# An antibody against a HicA family toxin

An arginine stood on a strand of the target, with hydrophobic side chains nearby and an acidic loop just before it in the chain. It belonged to a bacterial HicA family toxin from a type II toxin-antitoxin system, and the binder facing it was an antibody Fv. Structures and binding outcomes alike were computed predictions, not measurements.

The target: MTKLPRLKGQELIAALRKAGFEVLRVKGSHHFLQHPDGRRTVVPVHRGETIGPGLMGKILSDCEITPEELLKLL

The starting design: VH: QVQLQQSGAELVKPGASVKLSCKASGYDISNARNQWVKQRPGQGLEWIGEIDLLIRIINYNQKFKGKATLTVDTSSSTAYMQLSSLTSEDSAVYYCANSKRTPDYWGQGTTLTVSS VL: DVVMTQTPLSLPVSLGDQASISCRSSQSFVKSFGINAVHWYLQKPGQSPKLLIYKTSNRASGVPDRFSGSGSGTDFTLKISRVEAEDLGVYFCSQRHNYISTFGGGTKLEIK

The predicted pose of the binder on its target:
Amino acid sequence: MTKLPRLKGQELIAALRKAGFEVLRVKGSHHFLQHPDGRRTVVPVHRGETIGPGLMGKILSDCEITPEELLKLL
Amino acid sequence: QVQLQQSGAELVKPGASVKLSCKASGYDISNARNQWVKQRPGQGLEWIGEIDLLIRIINYNQKFKGKATLTVDTSSSTAYMQLSSLTSEDSAVYYCANSKRTPDYWGQGTTLTVSS
Amino acid sequence: DVVMTQTPLSLPVSLGDQASISCRSSQSFVKSFGINAVHWYLQKPGQSPKLLIYKTSNRASGVPDRFSGSGSGTDFTLKISRVEAEDLGVYFCSQRHNYISTFGGGTKLEIK
Repeated sequence: MTKLPRLKGQELIAALRKAGFEVLRVKGSHHFLQHPDGRRTVVPVHRGETIGPGLMGKILSDCEITPEELLKLL
Repeated sequence: QVQLQQSGAELVKPGASVKLSCKASGYDISNARNQWVKQRPGQGLEWIGEIDLLIRIINYNQKFKGKATLTVDTSSSTAYMQLSSLTSEDSAVYYCANSKRTPDYWGQGTTLTVSS
Repeated sequence: DVVMTQTPLSLPVSLGDQASISCRSSQSFVKSFGINAVHWYLQKPGQSPKLLIYKTSNRASGVPDRFSGSGSGTDFTLKISRVEAEDLGVYFCSQRHNYISTFGGGTKLEIK
């Protein structure tokens, strides 16, 4: 059982880009990401802050990526 | 429980426009995408396009650009598709559908007949 | 555009038989963790389509375990281990590529 990593928003976005997501738009801190197969999510980027476990879970659920798969993208 | 209730059958003349509706209940319309699919009698399914309020985007199948216009009224939880410049080729059942990624919940369909 | 080719177009069976339906995509989509995959729908007579299998092998909620999906690359299969009367209808595969969804032409499962 793999625990969720503690990532900053930009680190998560970089991992998601390796998985084929692209940044569609940025509005404020919110980065809107989409994948050609229809997956999509919103990642906040705040300088110096990590993404909380609740939001990380939601983003991984949106992206259909397990914690194990995410670790391979880091 | 997610439900999609579509508007009733339409009989229209060639050259006219029609606006089909799809009322959603049992979920927050802003958290899912609203998709439309065409099915001509005895034929398969054709994806028309989608409107996704989470990421604020509208995608169309190239075949339907200029034919279909998708909108959503969040206050009434209703998705709409307008079809313009109707011809007999537009006679079909039109489904609305909803899901995070691929259509998961489907409305009952609206039959459109374009006849002189 | 991606073309999804289903075979057979018609599949007559006896109740209790195993059924197998094939779907071939004109392009492969395995480069993103295999998540970009084929989905399967059943449309019973007079009804709207219903999702059976998503992402190649995952059963949708309430779908019996006699339905199974498999495949990779361009070739995908839906199997029904023991056909029941409620399984009759038209099966569609679908895939999403470049933000566009496409459907196969359908396979009619019917009694011999």

Numbering ran sequentially along each chain. I will mark binder residues VH or VL, leaving the target's unmarked. Each variant was compared with the reference, the best design so far, and its replacements were discarded unless it did better.

At the start, our arginine, Arg40, made a salt bridge with VH Asp52 and lay against VH Leu54 and VH Ile55. VH Arg101 and the VL loops surrounded the target's Pro36, Asp37 and Glu64.

## The Gln34 strand and Arg40

Let us begin with VH I57F + VL I35L + VL R96W + VL Y99Q. VH Ile57 had touched Leu24, VL Ile35 Arg39 and Glu64, and VL Arg96 Asp37 and Gly38. VL Tyr99 lay along Gln34, His35 and Pro36, hydrogen-bonding to Glu22 and the Pro36 backbone. Against the reference, predicted binding was judged worse. VL Trp96 kept its neighbours, but VH Phe57 and VL Leu35 made only glancing contact, and VL Gln99 held just Gln34. The lost packing probably hurt.

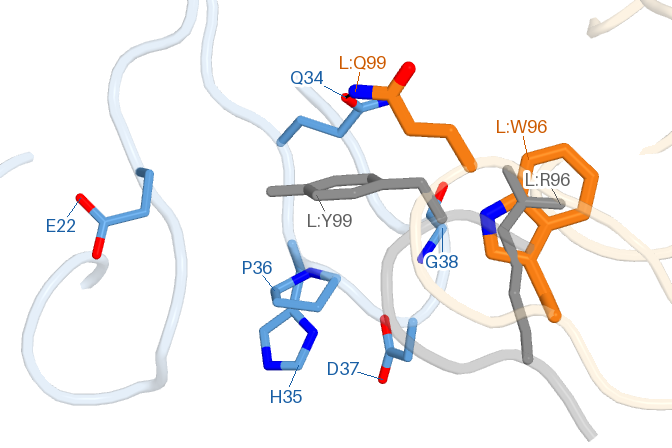
VL Y99Q + VL R96W near Glu22 and Gln34 through Gly38, with old side chains gray, new ones orange and target residues blue. The close-ups each come from a single predicted structure, whose polar contacts are dashed; only those that persist from model to model count as bonds in the text.

In VH R33V + VH I57V + VH K100Y, the old arginine had bonded to the Gly38 backbone, the isoleucine had touched Leu24, and the lysine had grazed Gly38, Arg40, Ser61 and Asp62. With these replacements, the binder was predicted to grip far worse. It could not be placed reliably, so no contacts explained why.

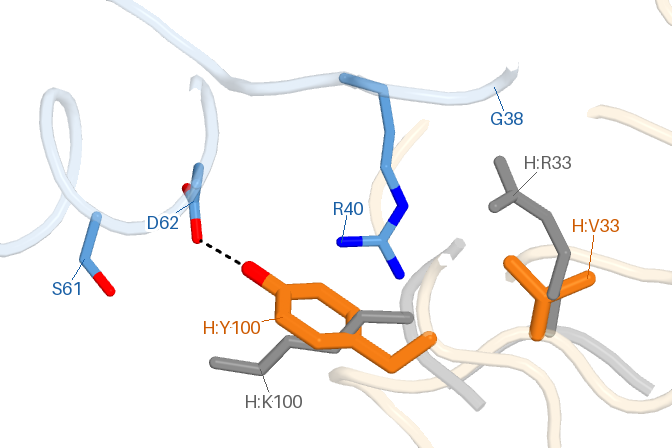
VH K100Y + VH R33V beside Gly38, Arg40, Ser61 and Asp62.

VH R33E + VH D52Q + VL Y99E changed the partners of Gly38, Arg40 and Glu22, respectively. The combination was predicted to be detrimental. The binder adopted another pose, with VH Glu33 bridging to Arg40, VH Gln52 brushing Lys58 and VL Glu99 against Phe32. Moving the negative charge may have encouraged that rearrangement.

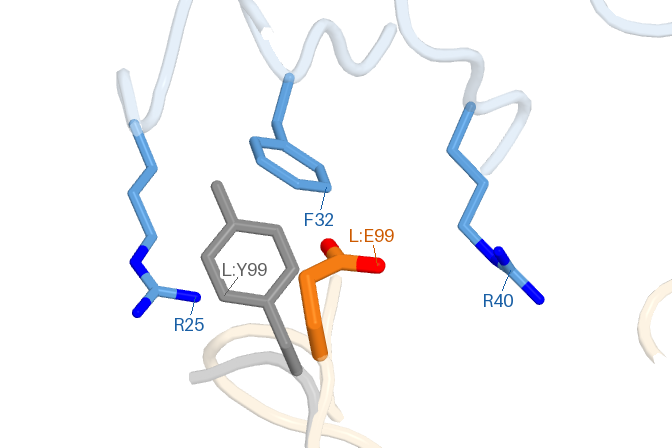
VL Y99E with Arg25, Phe32 and Arg40, the old binder laid onto the new pose.

VH R33H + VH D52Y + VL Y99F put rings in place of those same three partners. Computed binding was judged far worse than the reference's, and no dependable pose emerged. Tyrosine lacks the charge that had paired with Arg40, and phenylalanine the hydroxyl for Glu22; either loss could have contributed.

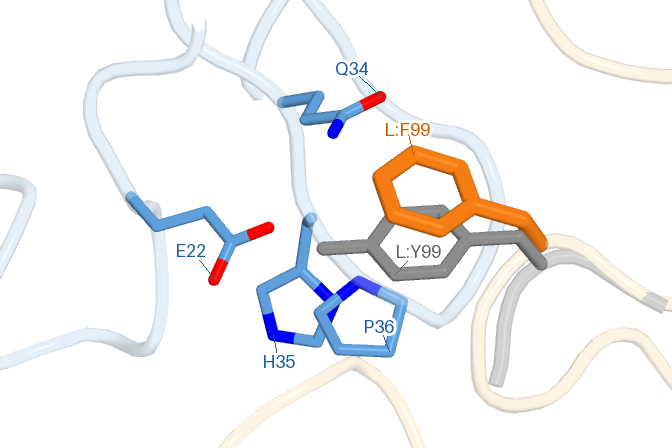
VL Y99F with Glu22, Gln34, His35 and Pro36, overlaid on the earlier pose.

## Around Asp37, Arg39 and Glu64

Next came VH R101H + VL I35F + VL N98L. VH Arg101 had formed salt bridges with Asp37 and Glu64, VL Ile35 had rested on Arg39 and Glu64, and VL Asn98 had skimmed Pro36. The modelled grip was worse. VH His101 hydrogen-bonded to Glu64 but made neither bridge, VL Phe35 touched only Arg39, and VL Leu98 gained nothing. A mostly neutral histidine probably suited these acids less well.

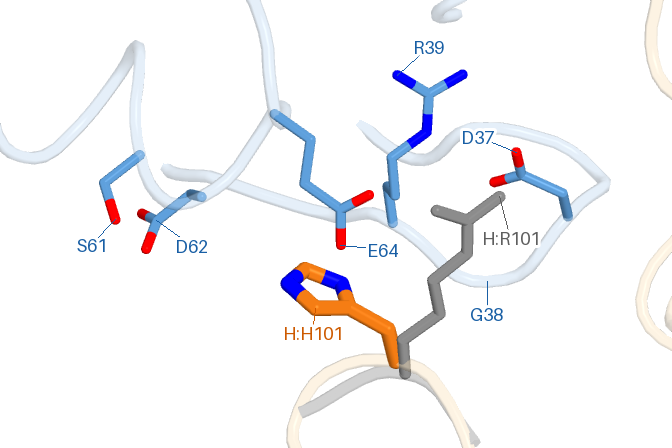
VH R101H among Asp37, Arg39, Asp62 and Glu64.

VH R33V + VH K100F + VH R101K + VL I35R replaced the Gly38 partner, the loosely engaged lysine, the arginine bridging Asp37 and Glu64, and the isoleucine on Arg39. This set was predicted to harm binding. VL Arg35 reached Glu69 and the Glu64 backbone, and VH Phe100 met Arg40. However, VH Val33 lost the Gly38 bond and VH Lys101 turned to Asp62, losses that perhaps outweighed the gains.

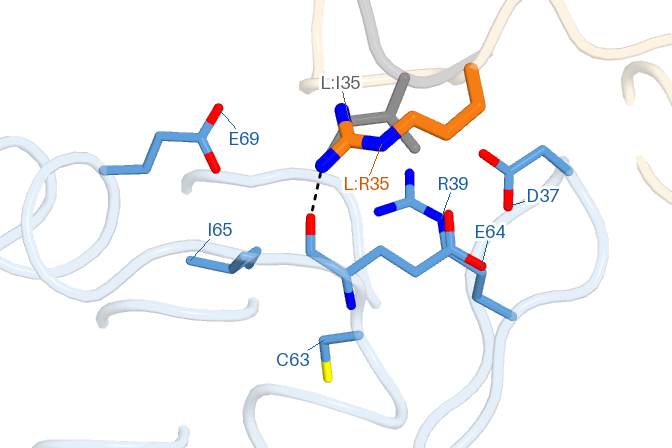
VL I35R with Asp37, Arg39, Glu64 and Glu69.

## From His35 to Arg40

Now consider VH N31E + VH R33T + VH D52F + VL S32R. VH Asn31 and VH Asp52 had held Arg40, VH Arg33 Gly38, and VL Ser32 His35. Compared with the reference, predicted binding was far worse. The binder's placement was uncertain, plausibly because so many polar partners changed together.

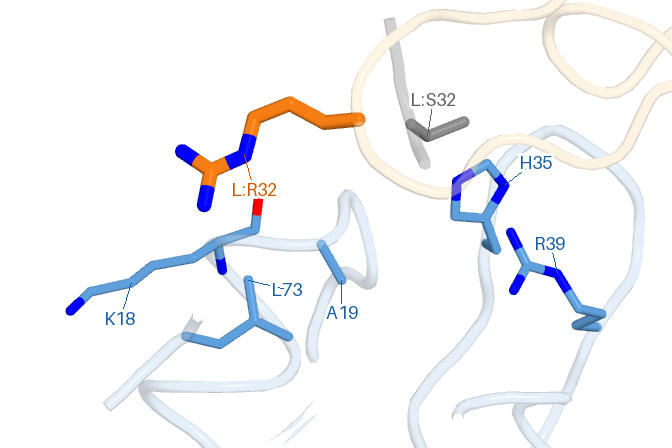
VL S32R near Lys18, Ala19, His35, Arg39 and Leu73.

VH R33I + VL N98D + VL Y99I changed the Gly38 partner, the asparagine near Pro36 and the tyrosine reaching Glu22. This binder was expected to hold the target less well. VH Ile33 leaned on Arg40, and both new VL residues made backbone bonds to Pro36. That apparently failed to make up for the missing bonds to Gly38 and Glu22.

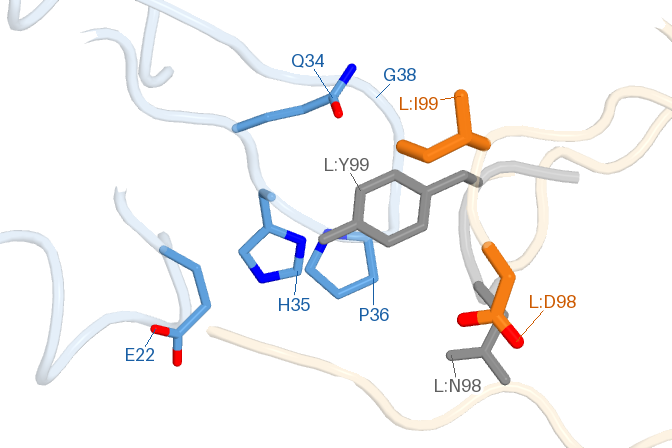
VL Y99I + VL N98D beside Glu22, Gln34, His35 and Pro36.

In VH A32I + VH D52S + VL I35L, the alanine had scarcely reached Arg40, the aspartate had paired with it, and the isoleucine had touched Arg39 and Glu64. The predicted effect was severely detrimental, with no trustworthy pose. Losing the salt bridge was one possible cause, crowding by VH Ile32 another.

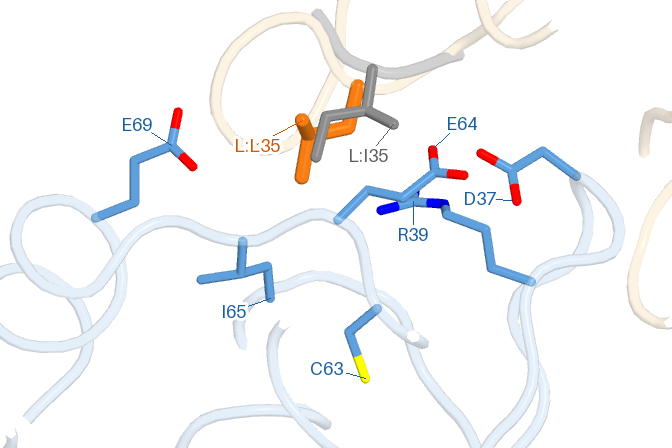
VL I35L with Asp37, Arg39, Glu64 and Glu69.

VH D52A + VL F33M + VL I35N + VL Y99R altered the partners of Arg40, Arg39 and Glu22, along with VL Phe33, which had nestled against Ala19, Glu69 and Leu73. Modelled binding fell far below the reference's. No convincing complex formed, perhaps because a charge pair and aromatic packing went at once.

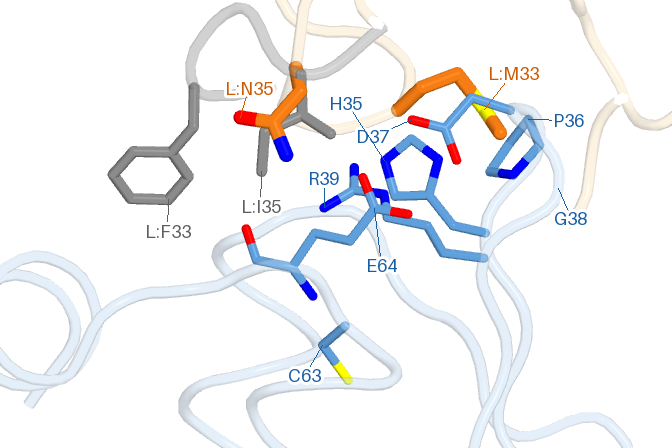
VL F33M + VL I35N near His35 through Arg39 and Glu64, overlaid on the earlier pose.

## Arg40 and its hydrophobic neighbours

VH D52Y + VH I55D + VL I35R exchanged the acid on Arg40, the isoleucine covering Leu24, Phe32 and Arg40, and the isoleucine on Arg39. It was predicted to weaken binding. VH Asp55 took over the salt bridge, VH Tyr52 met Gln34 and Arg40, and VL Arg35 paired with Glu64. Yet the Leu24 contact at VH 55 vanished, as did the bonds from VH Asn31 and VH Arg33. The acid's location seemed to matter.

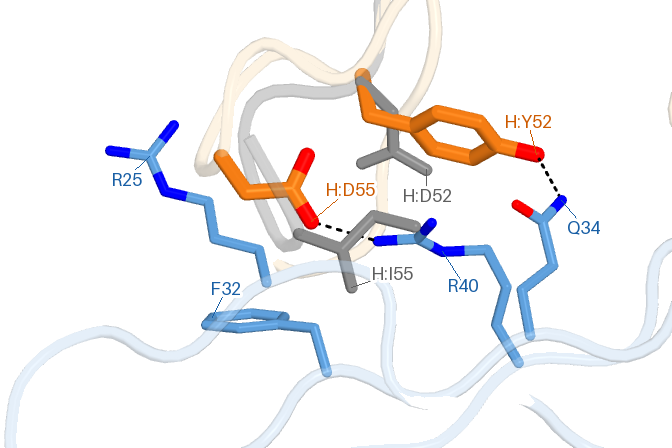
VH I55D + VH D52Y with Arg25, Phe32, Gln34 and Arg40, the old binder laid onto the new pose.

VH A32S + VH D52Y + VH I55M + VL N36Q changed three residues around Arg40 and an asparagine that had brushed Asp37. Set against the reference, its computed binding was far worse. There was no reliable pose to inspect, but this time no new acid was available for Arg40, which may have deepened the loss.

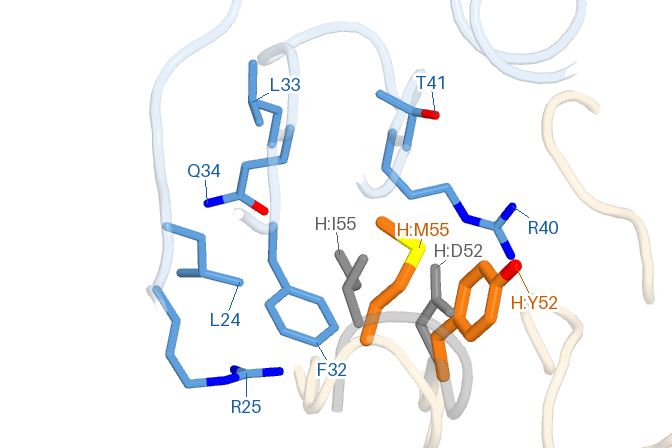
VH I55M + VH D52Y near Leu24, Phe32, Gln34 and Arg40, overlaid on the earlier pose.

VH D52T + VH R101Y + VL F33Q replaced the acid on Arg40, the arginine on Asp37 and Glu64, and the ring against Leu73. The predicted grip was far weaker, and the pose unresolved. Neutralizing both charged partners was a likely reason, though the lost ring could also have counted.

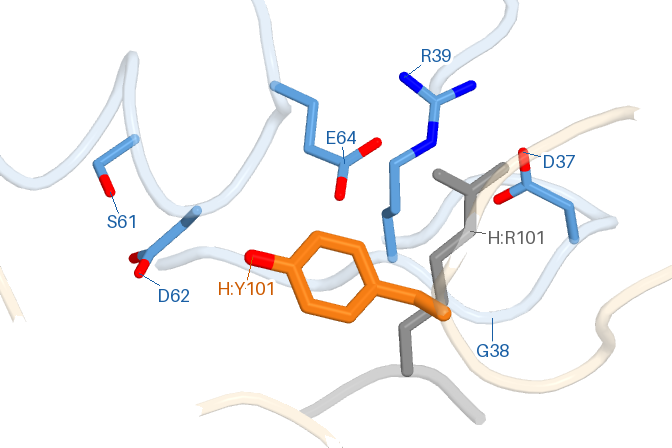
VH R101Y among Asp37, Arg39, Asp62 and Glu64.

## The Pro36 loop and the nearby acids

In VL T56V + VL R96Q + VL N98S, the threonine had lacked steady contact, the arginine had lain on Asp37 and Gly38, and the asparagine had grazed Pro36. The set was predicted to benefit binding, and this variant became the reference. VL Ser98 made a backbone bond to Pro36, VL Gln96 kept Asp37, and VL Val56 stayed clear. VH Asp52 also settled against Arg40. The loop may have seated better, though a similar Pro36 bond had not rescued the VL N98D variant.

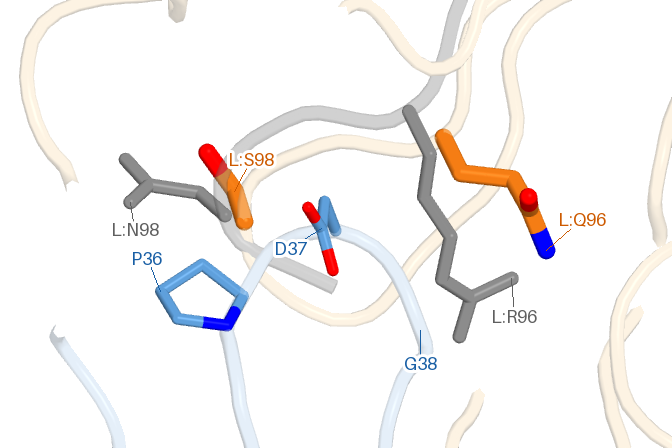
VL R96Q + VL N98S beside Pro36, Asp37 and Gly38.

On that background came VL K31D + VL I35R + VL Q96Y + VL H97L. The lysine had no steady partner, the isoleucine touched Arg39, the glutamine touched Asp37, and the histidine skimmed Pro36 and Asp37. Predicted binding was judged better, and all four were carried forward. VL Asp31 paired with Arg39, VL Arg35 reached Glu69 and the Glu64 backbone, VL Tyr96 covered Asp37 and Gly38, and VL Leu97 remained peripheral. Charge matching probably helped. Notice that the earlier variants containing VL I35R had also disturbed VH contacts.

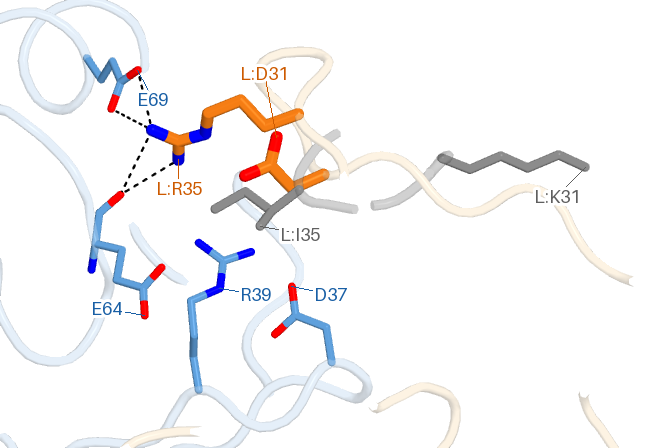
VL I35R + VL K31D with Asp37, Arg39, Glu64 and Glu69.

VH R56G + VH K100F + VH R101K replaced an arginine near the like-charged Lys27, a lysine grazing Gly38 and Ser61, and the arginine bridging Asp37 and Glu64. This binder was predicted to grip far worse. VH Gly56 and VH Phe100 hardly met the target, while VH Lys101 bonded only to Ser61. Lysine kept the charge but perhaps could not span both acids as arginine's broad tip had.

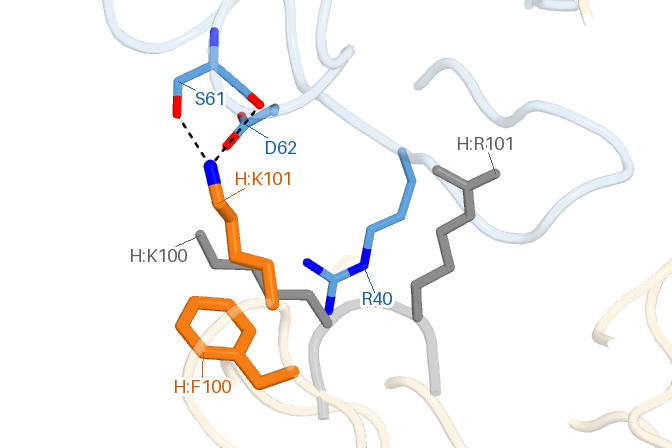
VH R101K + VH K100F with Arg40, Ser61 and Asp62, the old binder laid onto the new pose.

In VH I57V + VL N36S + VL A37R, the isoleucine had by now only brushed Leu24 and Gln34, and neither VL residue had a steady contact. The replacements were predicted to be beneficial and were kept. VH Val57 and VL Ser36 added no contacts, but VL Arg37 bridged Asp37 and Glu64 while lying against Arg39. Those bridges plausibly outweighed the nearby like charge and the loss of VL Asp31's bridge, although no variant isolated them.

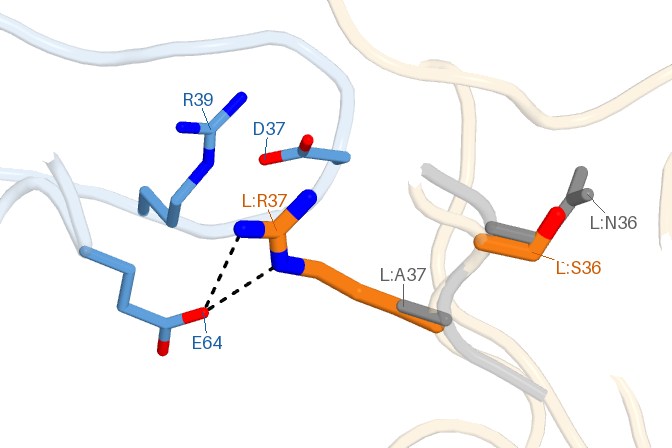
VL A37R + VL N36S beside Asp37, Arg39 and Glu64.

## The whole interface

That variant was the best overall, with a confident modelled interface and predicted binding far better than at the start. It carried VH I57V + VL K31D + VL I35R + VL N36S + VL A37R + VL T56V + VL R96Y + VL H97L + VL N98S.

Its sequence: VH: QVQLQQSGAELVKPGASVKLSCKASGYDISNARNQWVKQRPGQGLEWIGEIDLLIRVINYNQKFKGKATLTVDTSSSTAYMQLSSLTSEDSAVYYCANSKRTPDYWGQGTTLTVSS VL: DVVMTQTPLSLPVSLGDQASISCRSSQSFVDSFGRSRVHWYLQKPGQSPKLLIYKVSNRASGVPDRFSGSGSGTDFTLKISRVEAEDLGVYFCSQYLSYISTFGGGTKLEIK

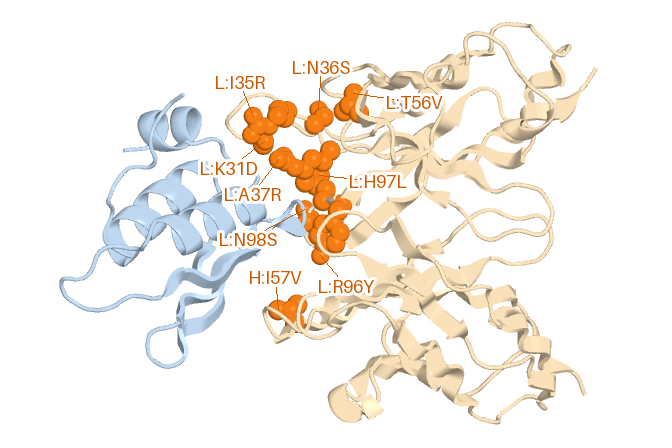
The final complex, with the target pale blue, the binder pale orange and side chains that differ from the start as orange spheres.

So what did this target want? Replacements always came in groups, so each preference remained an inference. At Arg40, the predictions favored an acid at VH 52, flanked by hydrophobic VH Leu54 and VH Ile55, with VH Arg33 bonding to Gly38. Around Pro36, they favored tyrosines at VL 96 and VL 99, the latter reaching Glu22, and a backbone bond from the small VL Ser98. Aromatic VL Phe33 covered Ile65, Glu69 and Leu73.

For Asp37, Glu64 and Glu69, they favored long, positive side chains: VL Arg35, VL Arg37 and VL Lys55. VH Arg101 also stayed, though it ended up bonding only to Ser61 once VL Arg37 held its former partners.

The predictions went against every variant that replaced VH Arg33, VH Asp52, VH Arg101, VL Phe33 or VL Tyr99, and heavily so whenever Arg40 was left without an acid. They favored preserving those residues while adding complementary charge and packing from the VL loops.